Editing a nanobody against UPF0235 protein ENM57_03375

The target is UPF0235 protein ENM57_03375 from a Desulfurococcaceae archaeon: MTLWVCAVSDDLRNKIMSIIMRNASESGEGVVVTIRVEEDGEEGLFVESDELVYRTPATIGSGRENAALVSFLARTLRIPSSRIDVVYGARERVKRIMISGIDLEELVLKLLRVIRLI

The starting nanobody, numbered sequentially along its chain, is: EVQLQESGGGLVQAGGSLRLSCAASGSPIFILNIGWYRQAPGKQREVVAVIKALGRIQYVDSVKGRFTISRDNAKNTVYLQMNSLKPEDTAVYYCNVVKSRSREPGEWGKGTLVTVSS

The two are predicted to dock like this:
């Protein structure tokens, strides 16, 4: 299902931005973002309640979900994978991802273009 | 692209108060790091106060306890409340997005003149 960005109201867009902000922190020369991973047949990044949720066919705990998440973010955000690291929660569902060389505003705007509505 | 417009300057006696406003359009302010700056005649522009997107606030030492930076996300406006004003606070005051490694400040506005008479 494809949802056009122009069909999303300013109010909904600001709410999504607010959720991203609550799951982000500045660290060193980049931003750390908190993402919960779920197993699903279709890969994507979503907002559920107050969380960012990455869905992947990879089995959680295998290490493959970390590689899938890093690869997904690199492709969709157009950021080299060398600047994306899982810094906490490698074996957990809730992970903290360091994205280097980006400020918070830029990351928020990039993520807004990646997040899918269910 | 965010646009910022300063207002609220004027002539005030030493010991008086003024509130400056920085109205934003084109972007919500809660994803931006916004600073107030000032430039006195013959001097370089200096940072006065910063409010970070995530809420952290910083002041230059010479204004601590006298100036308060705040924001109203609903009005998309950042404020600088200036109390106990001194003649050395006389300057043109500007607001702008804070410079970072991945972001230059926006174009400087005309600013708002604050004159503190003794």
């Amino acid at each position: 299902m494809t949802l056009w960005v122009c069909a999303v109201s300013d109010d909904l867009r600001n709410k999504i931005m607010s959720i991203i902000m609550r799951n982000a922190s500045e660290s060193g020369e980049g931003v750390v973002v908190t993402i919960r991973v779920e197993e699903d047949g279709e890969e994507g990044l979503f907002v559920e309640s107050d969380e960012l949720v990455y869905r992947t066919p990879a089995t959680i705990g295998s290490g493959r979900e970390n590689a899938a998440l890093v690869s997904f973010l690199a492709r969709t955000l157009r950021i080299p994978s060398s600047r994306i690291d899982v810094v906490y929660g490698a074996r957990e569902r809730v992970k903290r991802i360091m994205i280097s060389g980006i400020d918070l505003e830029e990351l928020v705007l990039k993520l807004l273009r990646v997040i899918r509505l269910i | 692209e965010v646009q910022l417009q300063e207002s609220g300057g004027g002539l005030v006696q030493a010991g008086g108060s003024l509130r400056l406003s920085c109205a934003a359009s084109g972007s919500p302010i809660f994803i931006l790091n916004i600073g107030w700056y000032r430039q006195a005649p013959g001097k370089q522009r200096e940072v006065v106060a910063v409010i970070k997107a995530l809420g952290r606030i910083q002041y230059v030492d010479s204004v601590k306890g006298r100036f308060t930076i705040s924001r109203d996300n609903a009005k998309n406006t950042v404020y600088l409340q200036m109390n106990s004003l001194k003649p050395e606070d006389t300057a043109v005051y500007y607001c702008n997005v804070v410079k970072s490694r991945s972001r230059e400040p926006g174009e400087w506005g005309k600013g708002t003149l604050v004159t503190v008479s003794s």

Every structure and binding effect described here is computed rather than measured.

Binder Ile31, in CDR1, rests against target Met17, Met21 and Glu105. Is Ile31Arg a predicted gain, loss or wash?

Result: A large loss, with no reliable bound structure. A long, charged side chain probably suits the greasy methionines poorly, even with a glutamate nearby. The starting sequence remains the working design.

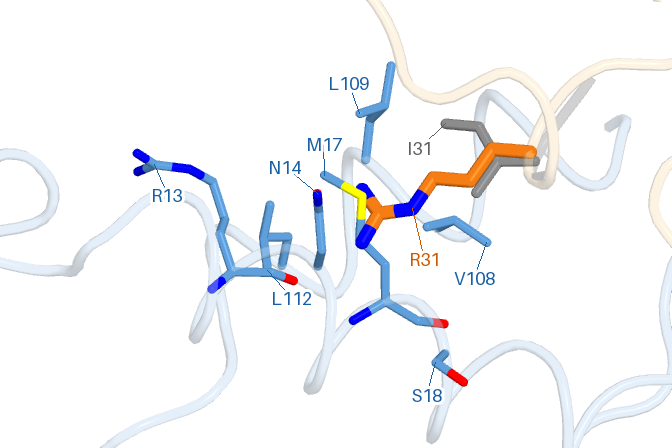
Ile31Arg overlaid on the earlier pose near target Met17, Val108 and Leu109, with the old side chain gray, the new one orange and target residues blue. These views use one predicted model apiece and draw its polar contacts as dashes; the text follows the consensus of the predictions, so the two can differ.

In CDR2, binder Lys52 forms a salt bridge with target Glu26, and binder Leu54 lies against target Met21, Ser25 and Leu104. Is Lys52Ile + Leu54Ser predicted to be at least as good as the working design?

Result: No, it falls short, and its placement is uncertain. Removing either the charge pair or the hydrophobic packing could be responsible.

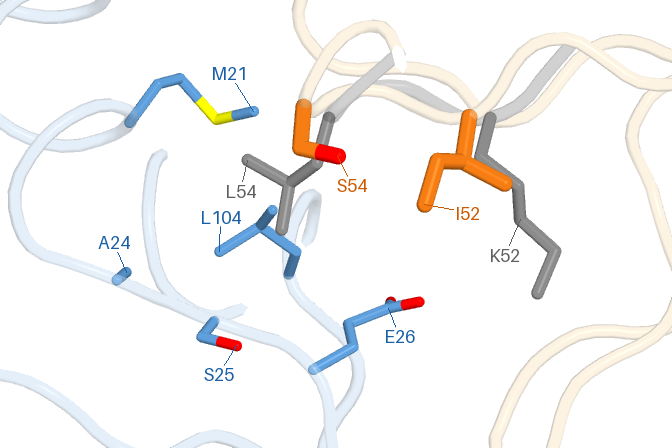
Lys52Ile + Leu54Ser beside target Met21, Ser25, Glu26 and Leu104.

Binder Phe30 covers target Asn14, Met17 and Met21. True or false: the Phe30Val variant and the working design are predicted to bind about equally?

Result: False; predicted binding is worse, and no dependable pose emerges. Valine is probably too short to span the helix face as the ring does.

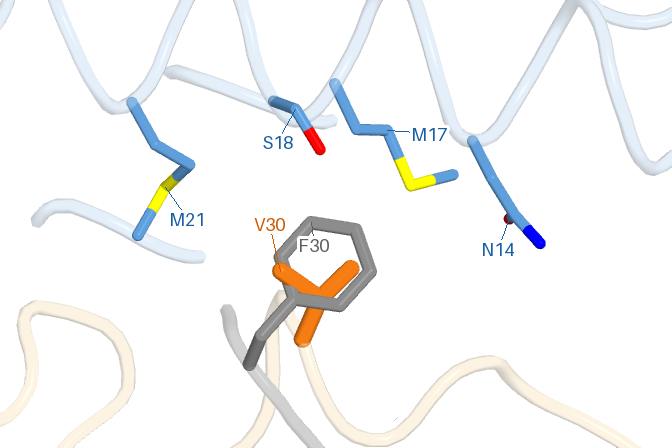
Phe30Val beside target Asn14, Met17, Ser18 and Met21.

Binder Leu32 touches target Glu105. Is Leu32Phe expected to hold the target more firmly?

Result: Yes, the modelled hold is firmer, and this becomes the working design. The ring still touches target Glu105, while binder Ile31 reaches target Leu109, binder Asn33 hydrogen-bonds to target Glu26, and binder Lys99 replaces Arg103 as the salt-bridge partner of target Glu105. Binder Phe30 and Ser102 lose target Met21 and Asp103, respectively. The benefit may come from this resettling of the interface.

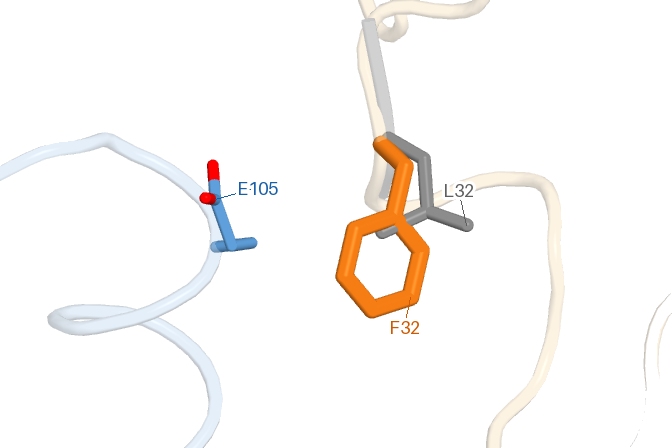
Leu32Phe beside target Glu105.

Binder Ser102, in CDR3, now has no lasting contact with the target. Does Ser102Arg improve predicted binding?

Result: No, it is about the same, and the edit is not kept. The arginine finds no steady partner either, which likely explains the tie.

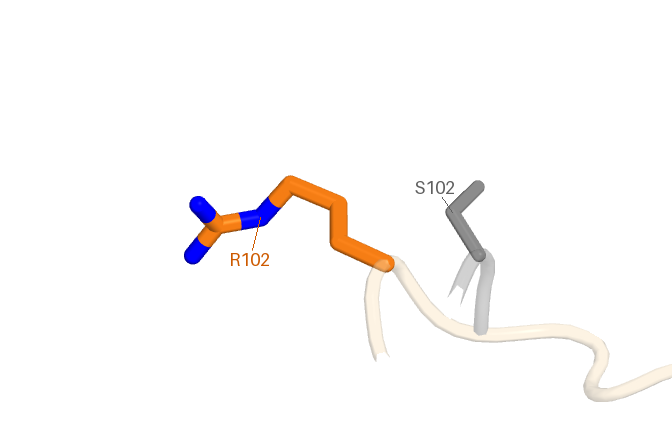
Ser102Arg, with no target residue close enough to draw.

Binder Arg101 leans on target Gly101, hydrogen-bonds to its backbone and forms a salt bridge with target Asp103. How does Arg101Asp affect predicted binding?

Result: Very unfavourably, leaving no trustworthy pose. Aspartate cannot donate that hydrogen bond, and the target's Asp103 probably repels it.

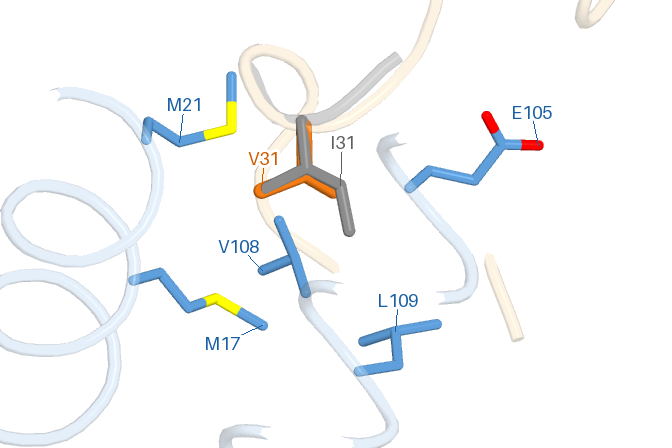
Ile31Val beside target Met17, Met21, Glu105, Val108 and Leu109.

Correction of order: the variant tried just before Arg101Asp, on the same working design, concerns binder Ile31, which nestles among target Met17, Met21, Glu105 and Leu109. Is Ile31Val a predicted gain, loss or wash?

Result: A large loss, and the binder cannot be placed reliably. Valine is only one carbon smaller, which suggests that this site needs filling closely.

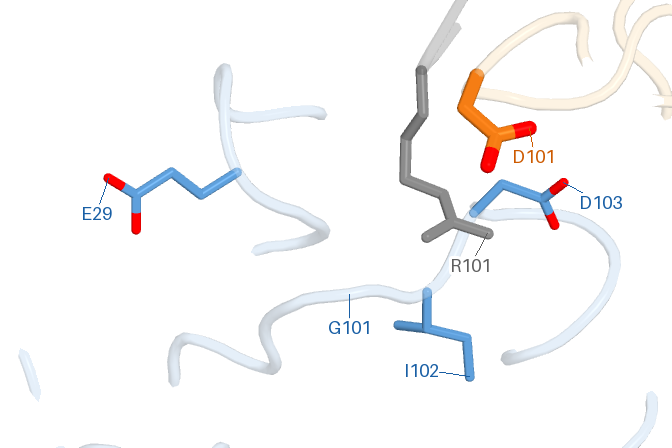
Arg101Asp beside target Glu29, Gly101, Ile102 and Asp103.

Binder Lys99 forms salt bridges with target Asp103 and Glu105. Does Lys99Arg at least match the working design in predicted binding?

Result: Yes, it surpasses it and is carried forward. Arginine keeps the bridge to target Glu105 and now lies against target Asp103. Its broad, flat tip may fit this acidic patch better, though the contacts alone do not explain the gain.

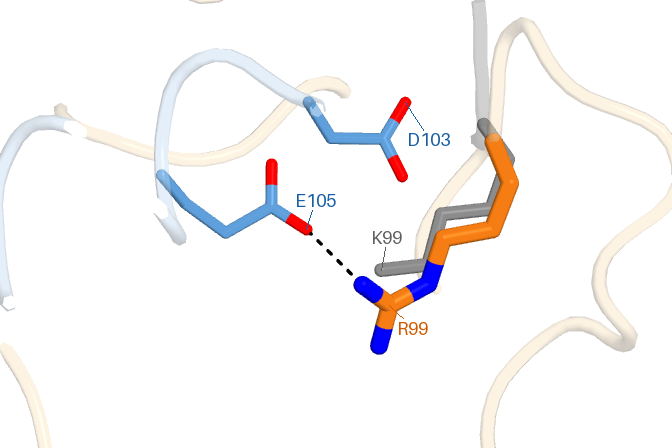
Lys99Arg beside target Asp103 and Glu105.

Binder Ile31 now touches target Met17, Met21, Glu105, Val108 and Leu109, while binder Arg99 meets target Asp103 and Glu105. True or false: Ile31Met + Arg99Tyr leaves predicted binding about the same?

Result: False; it is far worse, with no credible bound structure. Methionine may fit the hydrophobic site badly, and tyrosine removes a positive charge, but their effects cannot be separated.

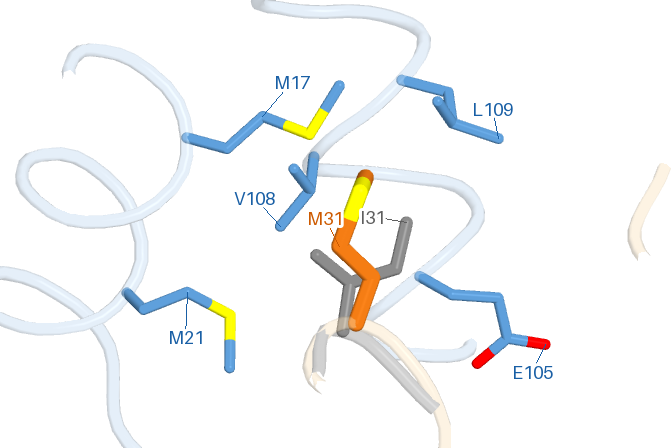
Ile31Met overlaid on the earlier pose near target Met17, Met21, Glu105, Val108 and Leu109.

Binder Phe32 rests on target Glu105, and binder Ser102 still lacks a steady partner. Is Phe32His + Ser102Arg expected to hold the target more firmly?

Result: Yes, the modelled hold is far firmer, and both edits join the working design. Histidine stays against target Glu105. Binder Arg102 lies on target Gly101, hydrogen-bonds to its backbone and forms a salt bridge with target Glu106. Binder Arg103 takes over from Arg99 in pairing with target Glu105 and also touches target Glu106. This charge network plausibly helps, but neither edit can claim the credit, especially as Ser102Arg alone is neutral in an earlier background.

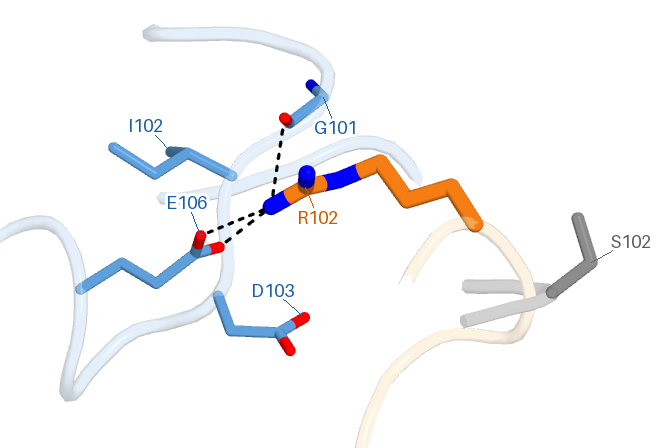
Ser102Arg beside target Gly101, Ile102, Asp103 and Glu106.

Binder Arg103 forms salt bridges with target Asp103, Glu105 and Glu106. Does Arg103Lys improve predicted binding?

Result: No, it is far worse. Lysine pairs only with target Glu106. Binder Arg99 regains target Glu105, but binder Arg102 loses its salt bridge and its packing against target Gly101. Arginine's forked tip probably engages the clustered acids in a way that lysine cannot.

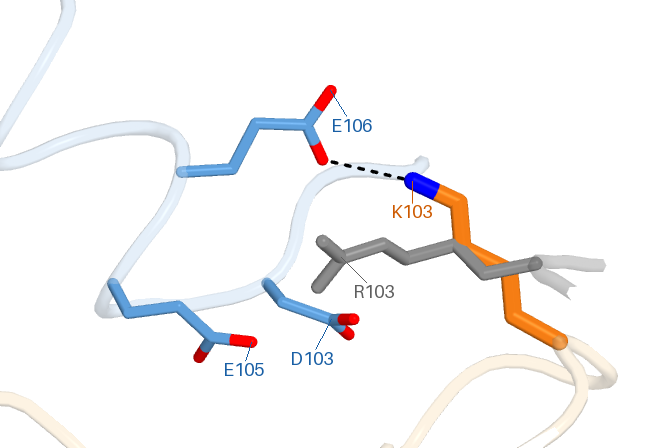
Arg103Lys beside target Asp103, Glu105 and Glu106.

Binder Arg102 links target Gly101 and Glu106. How does Arg102Lys affect predicted binding?

Result: Unfavourably. Lysine holds no lasting contact despite its equal charge, so arginine's reach and hydrogen-bonding geometry appear to matter.

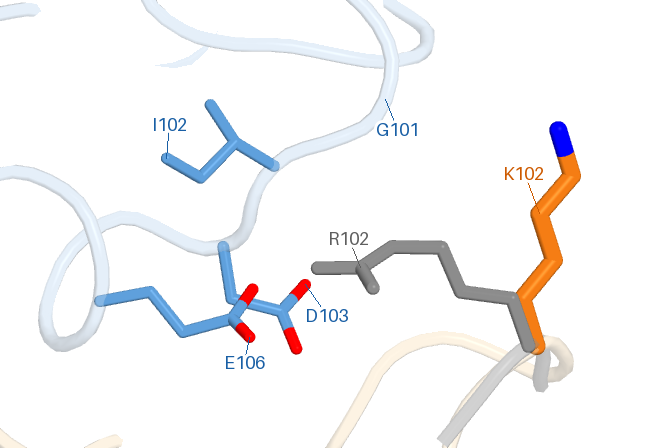
Arg102Lys beside target Gly101, Ile102, Asp103 and Glu106.

Binder Ser100 hydrogen-bonds to target Asp103 through both backbone and side chain. Is Ser100Asn a predicted gain, loss or wash?

Result: A loss. The backbone bond survives, but the side chain bonds to the backbone of target Glu29 instead. That seems a poor trade for a short hydroxyl bonded to a charged partner.

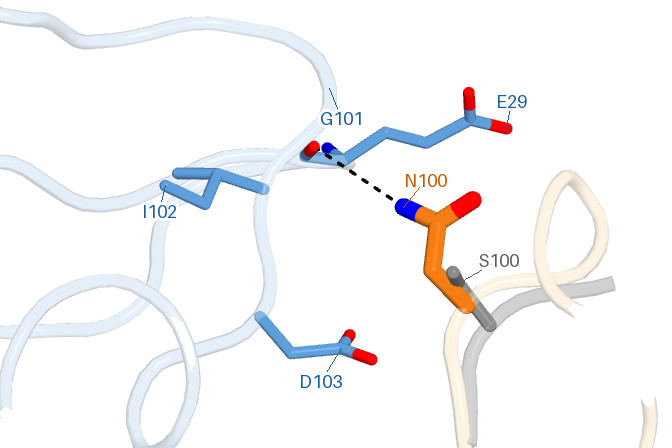
Ser100Asn beside target Glu29, Gly101, Ile102 and Asp103.

Binder Arg102 still holds the backbone of target Gly101 and pairs with target Glu106. Is Arg102Glu predicted to be at least as good as the working design?

Result: No, it falls short. Glutamate makes no steady contact. Repulsion may contribute, but since lysine also falls short, losing arginine's contacts is the simpler explanation.

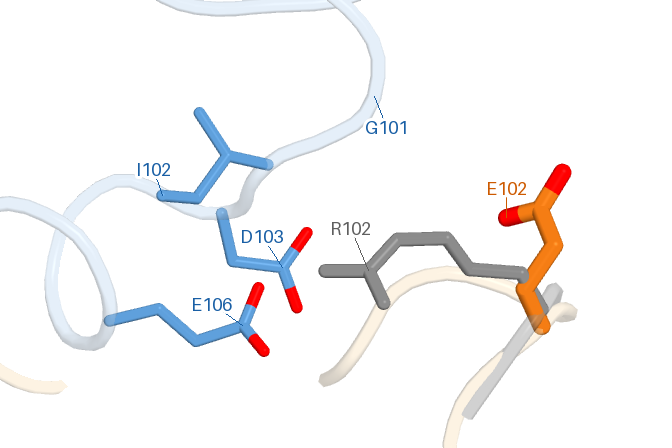
Arg102Glu beside target Gly101, Ile102, Asp103 and Glu106.

Binder Lys52 pairs with target Glu26, and binder Ser100 bonds to target Asp103. True or false: Lys52Phe + Ser100Tyr leaves predicted binding about the same?

Result: False; it is far worse. Phenylalanine only grazes target Glu26. Tyrosine bonds to the backbone of target Gly28 and Glu29 and lies against them and target Gly101 and Asp103, but the hydrogen bonds to that aspartate vanish. Binder Arg102 loses target Gly101, and binder Arg99 replaces Arg103 at target Glu105. The new contacts apparently cannot offset the lost polar ones, though neither edit is isolated.

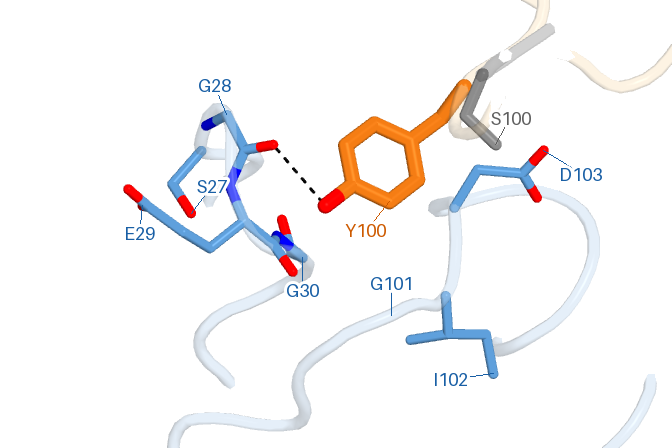
Ser100Tyr beside target Gly28, Glu29, Gly101 and Asp103.

Binder Leu54 sits against target Met21, Ser25 and Leu104, while binder Arg103 engages target Asp103, Glu105 and Glu106. Is Leu54Asn + Arg103Leu expected to hold the target more firmly?

Result: No, the modelled hold is far weaker, and the pose is unresolved. One edit puts a polar group on a largely hydrophobic patch and the other removes a charge facing acids; either could do the harm.

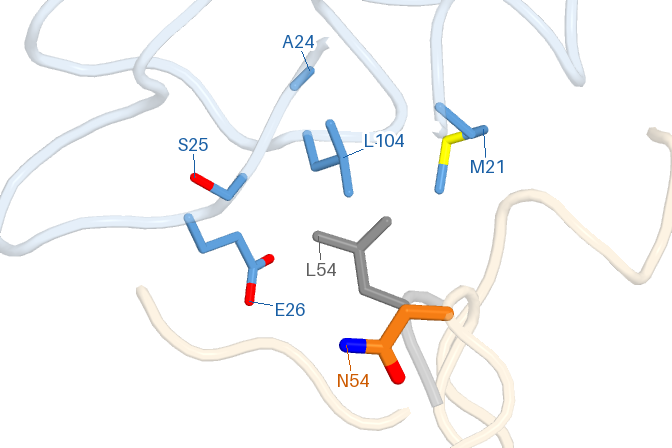
Leu54Asn beside target Met21, Ser25 and Leu104.

The best design overall carries Leu32His + Lys99Arg + Ser102Arg and is predicted to bind far better than the start, with a confidently modelled interface: EVQLQESGGGLVQAGGSLRLSCAASGSPIFIHNIGWYRQAPGKQREVVAVIKALGRIQYVDSVKGRFTISRDNAKNTVYLQMNSLKPEDTAVYYCNVVRSRRREPGEWGKGTLVTVSS

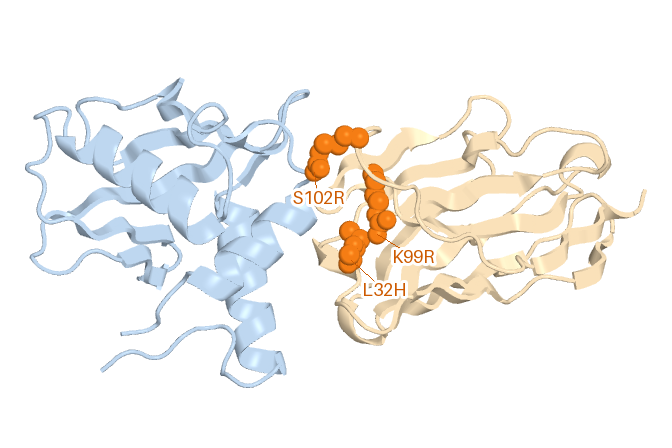
The final complex, with the target pale blue, the binder pale orange and side chains that differ from the start as orange spheres.

The predictions favour a binder that combines close hydrophobic fit with well-placed positive charge. On the target's helical surface around Met17 and Met21, they favour binder Phe30 and especially Ile31, flanked by Pro28, which is untested, and Leu54. Target Glu26 is met by binder Asn33 and Lys52, although binder Lys52 and Leu54 are tested only in paired edits. At binder position 32, a ring against target Glu105 accompanies improved designs.

For the acidic patch of target Asp103, Glu105 and Glu106, the predictions favour a small hydroxyl at binder position 100 and arginines at 102 and 103, where lysine is no substitute. Binder Arg99 and Arg101 are favoured where tested, though neither is a steady contact in the final model. They argue against shrinking binder Phe30 or Ile31, putting a charge at 31, enlarging Ser100, or placing acids at binder positions 101 and 102.